Designing an antibody against a Holdemanella HMA2 domain-containing protein

The target is an HMA2 domain-containing protein from Holdemanella, or possibly one domain of it: MSSFTIAHDIPGRMRILYGKNKLSSVQGEVLKKDLYAWPMIESVEVINVTGSVLMLYDKAQKGLLLNKLKDLDI

Its site centres on two stretches, Y36 to E42 and L56 to N67, joined by D9, P11 and G12. Together they present nonpolar patches, exposed backbone and charges of both signs.

The binder is an antibody Fv that starts as: VH: EVQLQQSGAELVRPGASVKLSCKASGYTSTNVLFHWVKQTPVHGLEWIGAIKLVNGGTVYNQKFKGKATLTADISSTTAYMELRSLTSEDSAVYFCISTGIRDSIFYWGQGTTLTVSS VL: DIVMTQSPSSLAVSAGEKVTLSCKSSQSLKVPDDPDHVLAWYQQKPGLSPTLLIYWASTRYSGVPDRFTGSGSGTDFTLTITSVQAEDLAVYYCKQYLYYLTFGGGTKLEIK

Computed backbone of the complex, before any changes:
């Protein structure tokens, strides 16, 4: 099952809450780098204290994005 | 205004490798994705893979893993595809395609004809 | 992987006739929680690279004549060309871009 919940979702812009607790500085940087490498991602913002991840992405590939997020492990 | 210029036709021997290039102009940012596509009469248009200009992130069609290697040069806005261990099955027209990450418009290069012949 | 199937594989018609080209996908091309369908149609004239006709299933690209109409949803899509002209001699491809890229096998249109 996914380790995230979707907090906000409009075409091309998605915010997820990843995990139950805050992320360490290292965890946040690794997550940002991993997501930013994905072809549909234009930008990533990670807020460590809340585990919040904001993504601007190619809305055509929302299905692919959701599939890849399910496989993401922190 | 986006234009893609691909490298010229190649005639190569079986077993060799070749590196094809695709230079893009008209982009104002590095949020660009390059795709490569193979065209043959038998198989039509087949997607090979994609590379993200800004960080070199790649994704490959499983069929072409091991055959194709994608690289890019951010400073010249150029994508490359190396094809290795060439056989006659690799003879095709190869297209590069670019798009802004969040755009729906795909721009096509003119194609590069590769002929693998003894 | 999403398989795209086009039919017919080829056809020949007289100038002025209406043609309908079919494209079917192995799974829905609808964006989750969105009405949009991620399907494009391309025209490839002999010796040239493909050019965009239709994207988002039904949106005509700038400069494309209005005789080209895209329609359909889910897994079934259609390109309609009304009053076919000699310059429409080409192979027509559908492409999905919901999950990487996959192209249909193409439909070759000849003008008698």
């Amino acid at each position: 099952m996914s380790s995230f919940t979707i907090a906000h979702d409009i075409p091309g812009r998605m915010r997820i809450l990843y995990g139950k607790n805050k992320l360490s500085s290292v965890q946040g940087e690794v997550l940002k780098k991993d997501l930013y490498a994905w072809p549909m991602i234009e930008s990533v913002e990670v807020i460590n204290v809340t585990g919040s991840v904001l993504m601007l992405y190619d809305k055509a590939q929302k299905g692919l994005l959701l599939n890849k997020l399910k496989d993401l492990d922190i | 205004e986006v234009q893609l210029q691909q490298s010229g036709a190649e005639l190569v021997r079986p077993g060799a490798s070749v590196k094809l290039s695709c230079k893009a102009s008209g982009y104002t940012s590095t949020n660009v994705l390059f795709h490569w596509v193979k065209q043959t009469p038998v198989h039509g248009l087949e997607w090979i893979g994609a590379i993200k200009l800004v960080n070199g992130g790649t994704v490959y069609n499983q069929k072409f893993k091991g055959k194709a290697t994608l690289t890019a040069d951010i400073s010249s806005t150029t994508a490359y595809m190396e094809l290795r261990s060439l056989t006659s099955e690799d003879s095709a027209v190869y297209f590069c395609i670019s798009t802004g990450i969040r755009d729906s418009i795909f721009y096509w290069g003119q194609g590069t004809t590769l002929t693998v012949s003894s | 992987d999403i398989v795209m199937t086009q039919s017919p594989s080829s056809l020949a018609v007289s100038a002025g006739e209406k043609v309908t080209l079919s494209c079917k996908s192995s799974q829905s091309l609808k964006v989750p929680d969105d009405p949009d369908h991620v399907l494009a149609w391309y025209q490839q004239k002999p010796g040239l690279s493909p050019t965009l006709l239709i994207y988002w299933a039904s949106t005509r690209y700038s400069g494309v004549p209005d005789r080209f109409t895209g329609s359909g949803s889910g897994t079934d899509f259609t390109l309609t060309i009304t009053s076919v002209q000699a310059e429409d001699l080409a192979v027509y491809y559908c492409k999905q871009y919901l999950y990487y890229l996959t192209f249909g096998g193409g439909t070759k249109l000849e003008i008698k």

Antibody residues are marked heavy or light, and unmarked residues are the target's. Numbering runs sequentially along each chain, not by an antibody scheme. All structures and outcomes here are computed predictions, and real binding may differ. Each mutant is built on, and compared with, the best design so far, called the template.

1. Heavy L33 rests on P39, heavy G57 grazes A37, and light Y100 lies against L64. What does heavy L33F + heavy G57T + light Y100T do? Result: a large predicted loss. No reliable complex emerges, so contacts cannot explain it, though a phenyl ring may be too bulky beside P39.

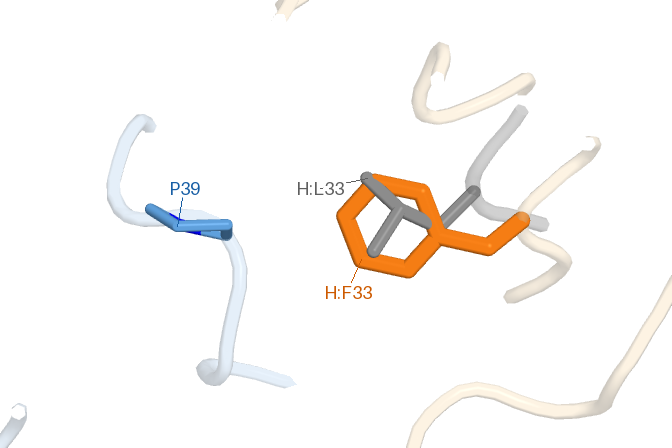
Heavy L33F beside P39, with the old side chain gray, the new one orange and the target blue, as in every close-up. These views use one predicted model apiece and draw its polar contacts as dashes; some don't hold up in repeat predictions, and the text doesn't count them.

2. How does heavy L33R + light D34G fare, putting a charge at the P39 contact and removing an aspartate that skims P11? Result: it is predicted to bind much more weakly. Its position on the target is uncertain. Arginine plausibly matches the nonpolar proline ring less well than leucine, and glycine may also loosen the light-chain loop.

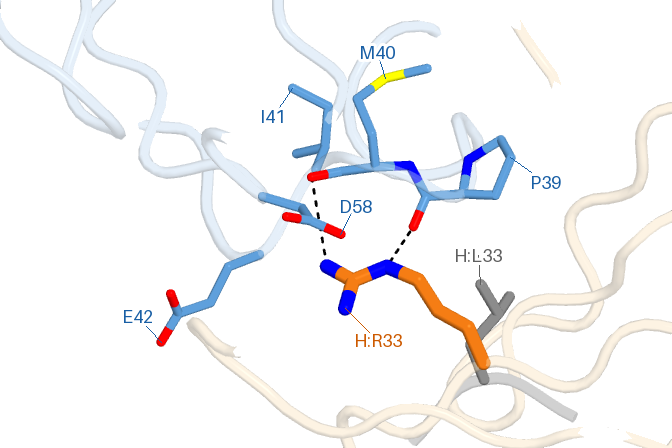
Heavy L33R with target residues P39 to E42 and D58.

3. Heavy I101 touches M40, I41 and E42. Heavy R102 forms a salt bridge with E42, hydrogen-bonds to the backbone of G12 and Y57, and leans on L56 and Y57. What follows from heavy I101M + heavy R102G? Result: the pair is predicted to be highly deleterious. There is no dependable structure to inspect, but glycine cannot supply arginine's side-chain bonds, which makes it the likelier cause.

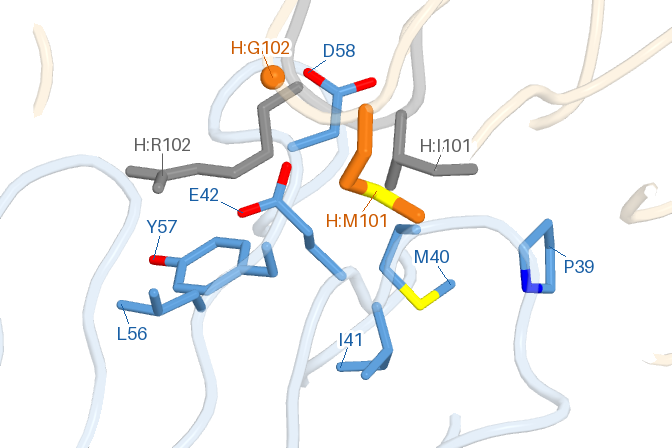
Heavy R102G and heavy I101M laid onto the template's pose, near M40, E42, L56 and Y57.

4. Heavy R102D + light Y99I reverses the charge facing E42 and replaces a ring that touches L64. How does binding respond? Result: it is predicted to be far weaker, with no trustworthy placement of the antibody. Aspartate would probably repel E42 and fall short of the backbone that arginine reaches, although the light substitution may contribute.

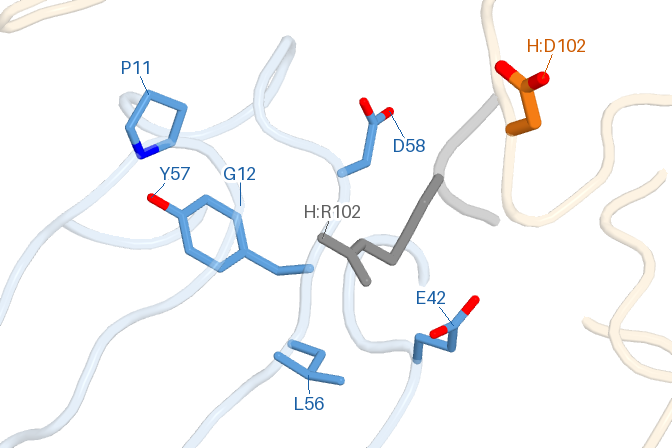
Heavy R102D overlaid on the template's pose, with G12, E42, Y57 and D58.

5. Heavy K52 hydrogen-bonds to the backbone of Y36, W38 and I41, while heavy L33 and heavy I101 cover P39 to E42. What of heavy L33Y + heavy K52F + heavy I101R? Result: this is predicted to be very harmful, and the binding mode is unresolved. Phenylalanine cannot donate lysine's hydrogen bonds, and the other two larger side chains could crowd the same target loop.

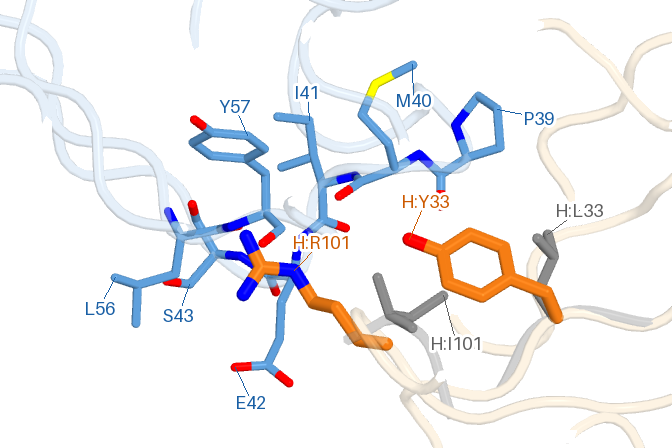
Heavy I101R and heavy L33Y laid onto the template's pose, alongside P39 to S43.

6. Light P32 sits against K62 and G63. What happens with heavy L33R + light P32S, which also revisits the P39 contact? Result: a large predicted loss, without a credible complex. Both mutants with heavy R33 fare badly, suggesting that it suits this spot poorly, though neither tests it alone.

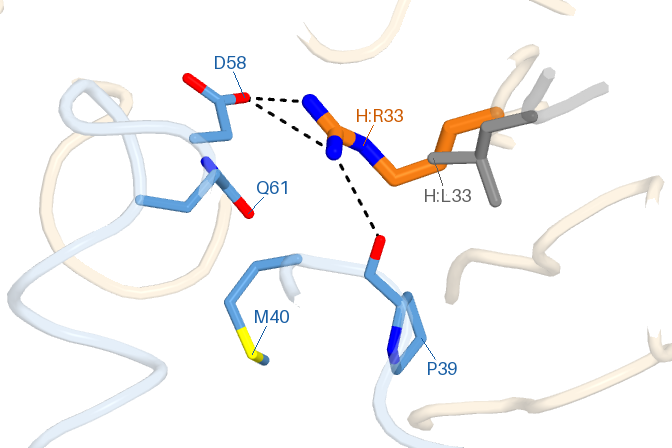
Heavy L33R among P39, M40, D58 and Q61.

7. Heavy V54 touches Y36, heavy I101 spans M40 to E42, and light Y99 meets L64. How does heavy V54F + heavy I101Y + light Y99M compare? Result: it is predicted to bind far more weakly. No contacts can be assigned with confidence. Aromatic rings may not fit where the compact, branched side chains sit.

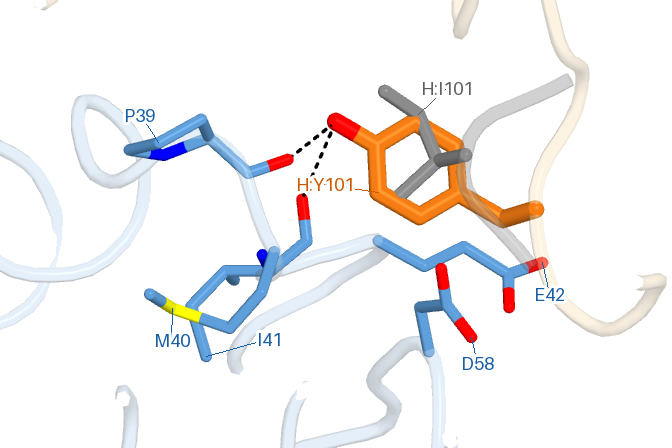
Heavy I101Y with P39 to E42 and D58.

8. Heavy N55 hydrogen-bonds to the Y36 backbone and touches A37, whereas heavy S104 has no steady partner. What does heavy N55V + heavy S104E bring? Result: a predicted gain, and this mutant becomes the template. Valine trades the hydrogen bond for packing against both Y36 and A37. Light Y97 shifts from A60 to Q61, bonding to it through its own backbone. Heavy E104 lies near the like-charged D58, which is normally unfavorable, so the new packing may be what helps, but neither substitution is isolated.

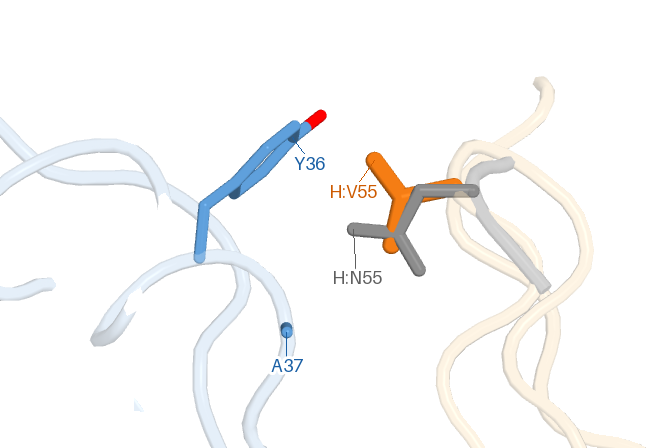
Heavy N55V next to Y36 and A37.

9. Heavy K52 holds the backbone of Y36, W38 and I41, and light W56 covers K59 and A60. What is the effect of heavy K52Y + light W56H? Result: it is predicted to be strongly deleterious, leaving no well-defined complex. Tyrosine probably cannot replace an ammonium group that bonds in several directions, and histidine offers less surface than tryptophan.

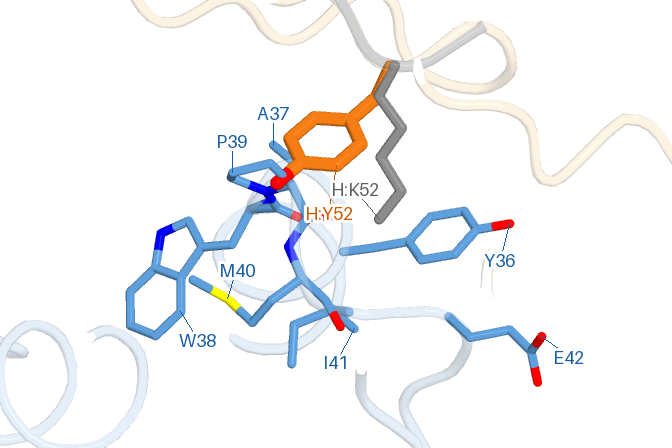
Heavy K52Y overlaid on the template's pose, with Y36 to E42.

10. Heavy R102 engages E42, G12 and Y57, light P32 touches K62 and G63, and light Y100 meets L64. Where does heavy R102Y + light P32Y + light Y100F lead? Result: to a large predicted loss. The antibody cannot be placed reliably. Losing the E42 salt bridge is a plausible cause, shared with the glycine and aspartate variants of heavy R102.

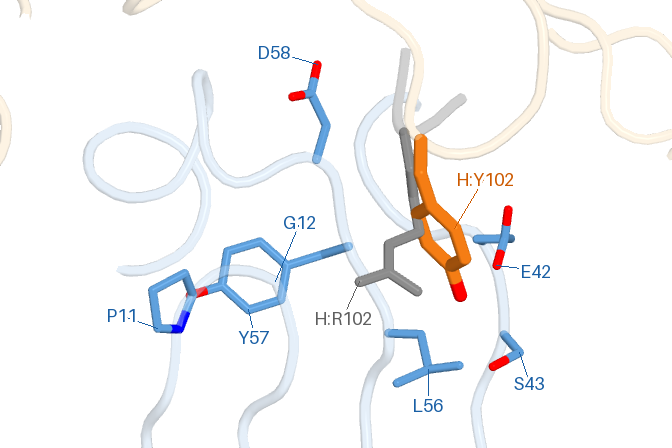
Heavy R102Y laid onto the template's pose, near G12, E42, L56 and Y57.

11. Heavy N31 touches E42, and heavy E104 lies close to D58. What if heavy N31S + heavy E104D shortens both? Result: the mutant is predicted to bind more weakly. Serine still meets E42, while aspartate only brushes K59. Light V31 and light Y97 gain contact with K62 and A60, respectively, but light D34 and light D36 lose their salt bridges to K59, and light Y97 its bond to Q61. These indirect losses may outweigh any relief of repulsion.

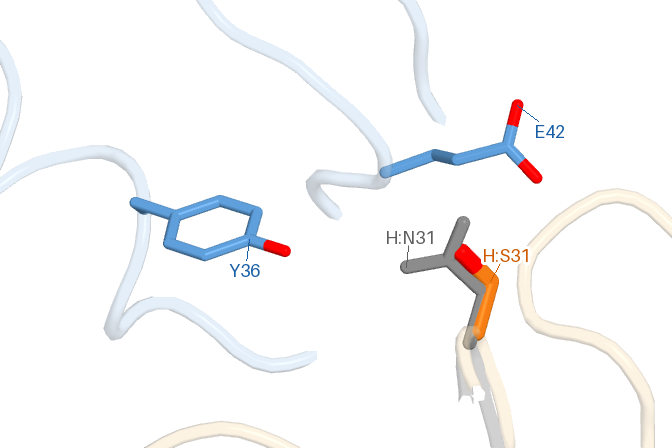
Heavy N31S with Y36 and E42.

12. Heavy N31S + heavy G100R pairs that same substitution beside E42 with one at a glycine lacking any steady target contact. How does it fare? Result: it is predicted to be beneficial and becomes the template. Serine now only grazes E42, and arginine finds no lasting partner, so the contacts do not explain the gain. Since heavy N31S appears in both mutants, heavy E104D looks the likelier cause of the previous loss.

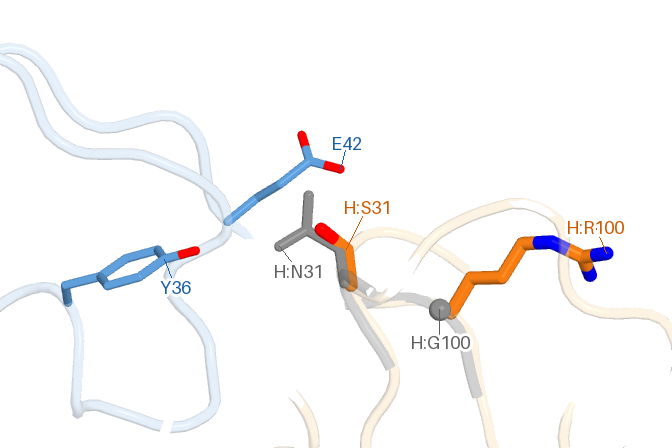
Heavy N31S and heavy G100R, with Y36 and E42.

13. Heavy G57 skims A37, and light Y97 touches Q61 and bonds to it through its own backbone. What does heavy G57N + light Y97R change? Result: it is predicted to be about neutral, so the template stays. Asparagine contacts A37 and hydrogen-bonds to its backbone, and arginine forms a salt bridge with D58. These bonds may merely repay the lost Q61 contact and the cost of stripping water from polar groups.

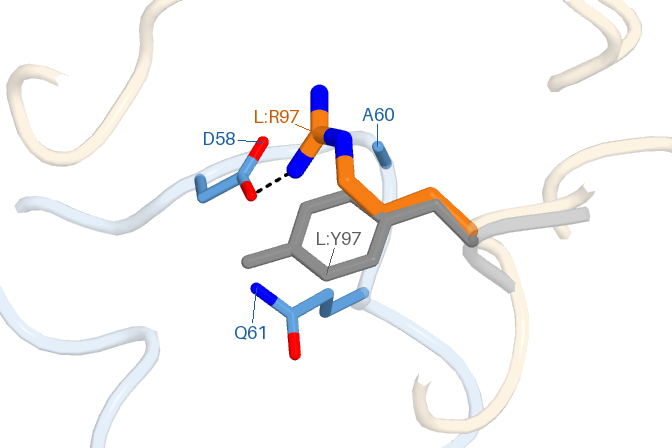
Light Y97R among D58, A60 and Q61.

14. In this template heavy I101 touches E42, light P32 meets K62 and G63, and light D34 forms a salt bridge with K59. What comes of heavy I101A + light P32D + light D34L? Result: it is predicted to be very harmful. No convincing complex is modelled, so reduced packing, a looser loop and the missing charge pair all remain possible reasons.

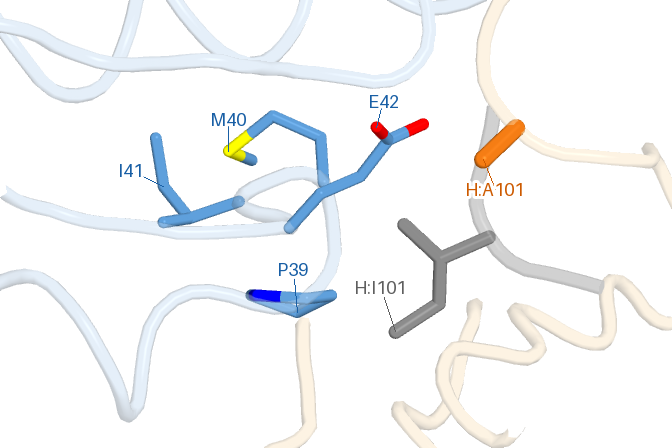
Heavy I101A alongside P39 to E42.

15. Heavy V55 rests on Y36, heavy T99 has no steady contact, and light L98 brushes A60, Q61 and L64. What does heavy V55N + heavy T99K + light L98A do? Result: it is predicted to bind more tightly and becomes the template. Lysine forms a salt bridge with D58, asparagine recovers its bond to the Y36 backbone, and alanine keeps leucine's faint contacts. Heavy S31 settles against E42 and heavy K52 against P39, and the light P32 backbone bonds to K62. In exchange, heavy R102 loses its hydrogen bond to Y57, light Y97 its bond to Q61, and light D34 its bridge to K59. Pairing D58 is a plausible source of the gain, though the three substitutions cannot be separated.

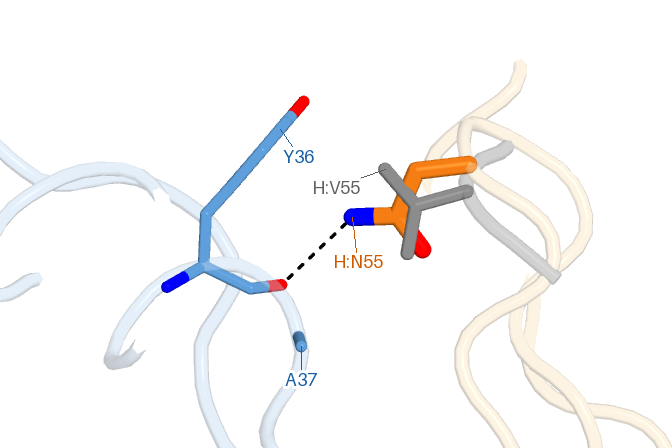
Heavy V55N next to Y36 and A37.

16. Heavy K52 now touches P39 as well as bonding to the backbone of Y36, W38 and I41, and light Y100 lies against L64. What about heavy K52N + light Y100F? Result: a large predicted loss. Phenylalanine keeps the L64 contact, but asparagine loses the backbone bonds and scarcely reaches I41. Heavy L33, heavy V54 and heavy I101 let go of P39, Y36 and M40, respectively, while heavy S31 gains a bond to E42 and heavy I101 a contact with D58. This suggests that lysine's reach and charged tip anchor the region, consistent with the phenylalanine and tyrosine variants.

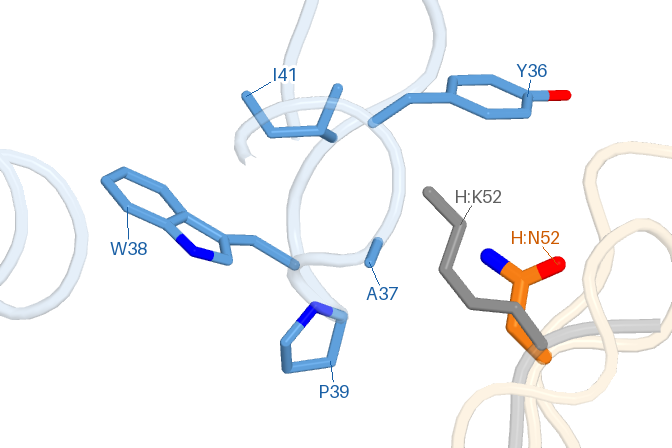
Heavy K52N with Y36 to P39 and I41.

The best design overall is mutant 15, predicted to bind far more tightly than the start. It carries heavy N31S + heavy T99K + heavy G100R + heavy S104E + light L98A, with heavy N55 restored.

Its sequence is: VH: EVQLQQSGAELVRPGASVKLSCKASGYTSTSVLFHWVKQTPVHGLEWIGAIKLVNGGTVYNQKFKGKATLTADISSTTAYMELRSLTSEDSAVYFCISKRIRDEIFYWGQGTTLTVSS VL: DIVMTQSPSSLAVSAGEKVTLSCKSSQSLKVPDDPDHVLAWYQQKPGLSPTLLIYWASTRYSGVPDRFTGSGSGTDFTLTITSVQAEDLAVYYCKQYAYYLTFGGGTKLEIK

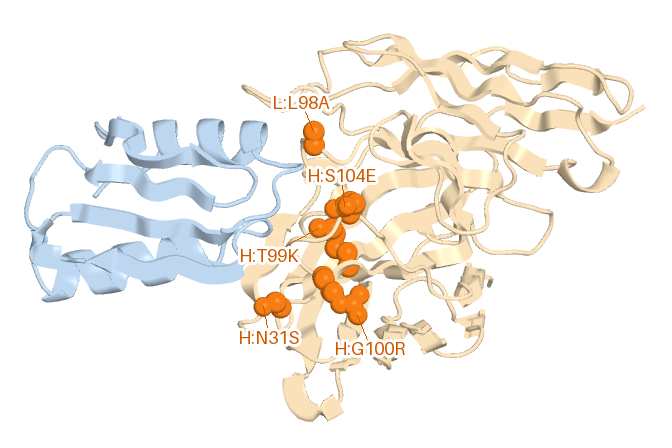
The whole final complex, with the target pale blue, the binder pale orange and side chains that differ from the start as orange spheres.

The predictions favor long, positive side chains at three places: heavy K52 for the backbone of Y36, W38 and I41, heavy R102 for E42 and the G12 backbone, and heavy K99 for D58. Around them they favor moderately sized nonpolar residues, with heavy L33 on P39, heavy V54 on Y36, and heavy I101 on M40 and E42. Heavy position 55 accepts either asparagine or valine.

The light chain covers K59 to L66 with compact or aromatic groups: light V31 and light P32 at K62, light V38, light W56 and light Y97 at A60, and light Y99 and light Y100 at L64. Light D33 adds an acidic partner for K62.

Because substitutions always come in groups, advice on single positions is an inference. Still, the predictions argue against replacing heavy K52 or heavy R102, putting rings or charges at heavy L33, or reshaping heavy I101, and against assuming that an extra salt bridge always brings a gain.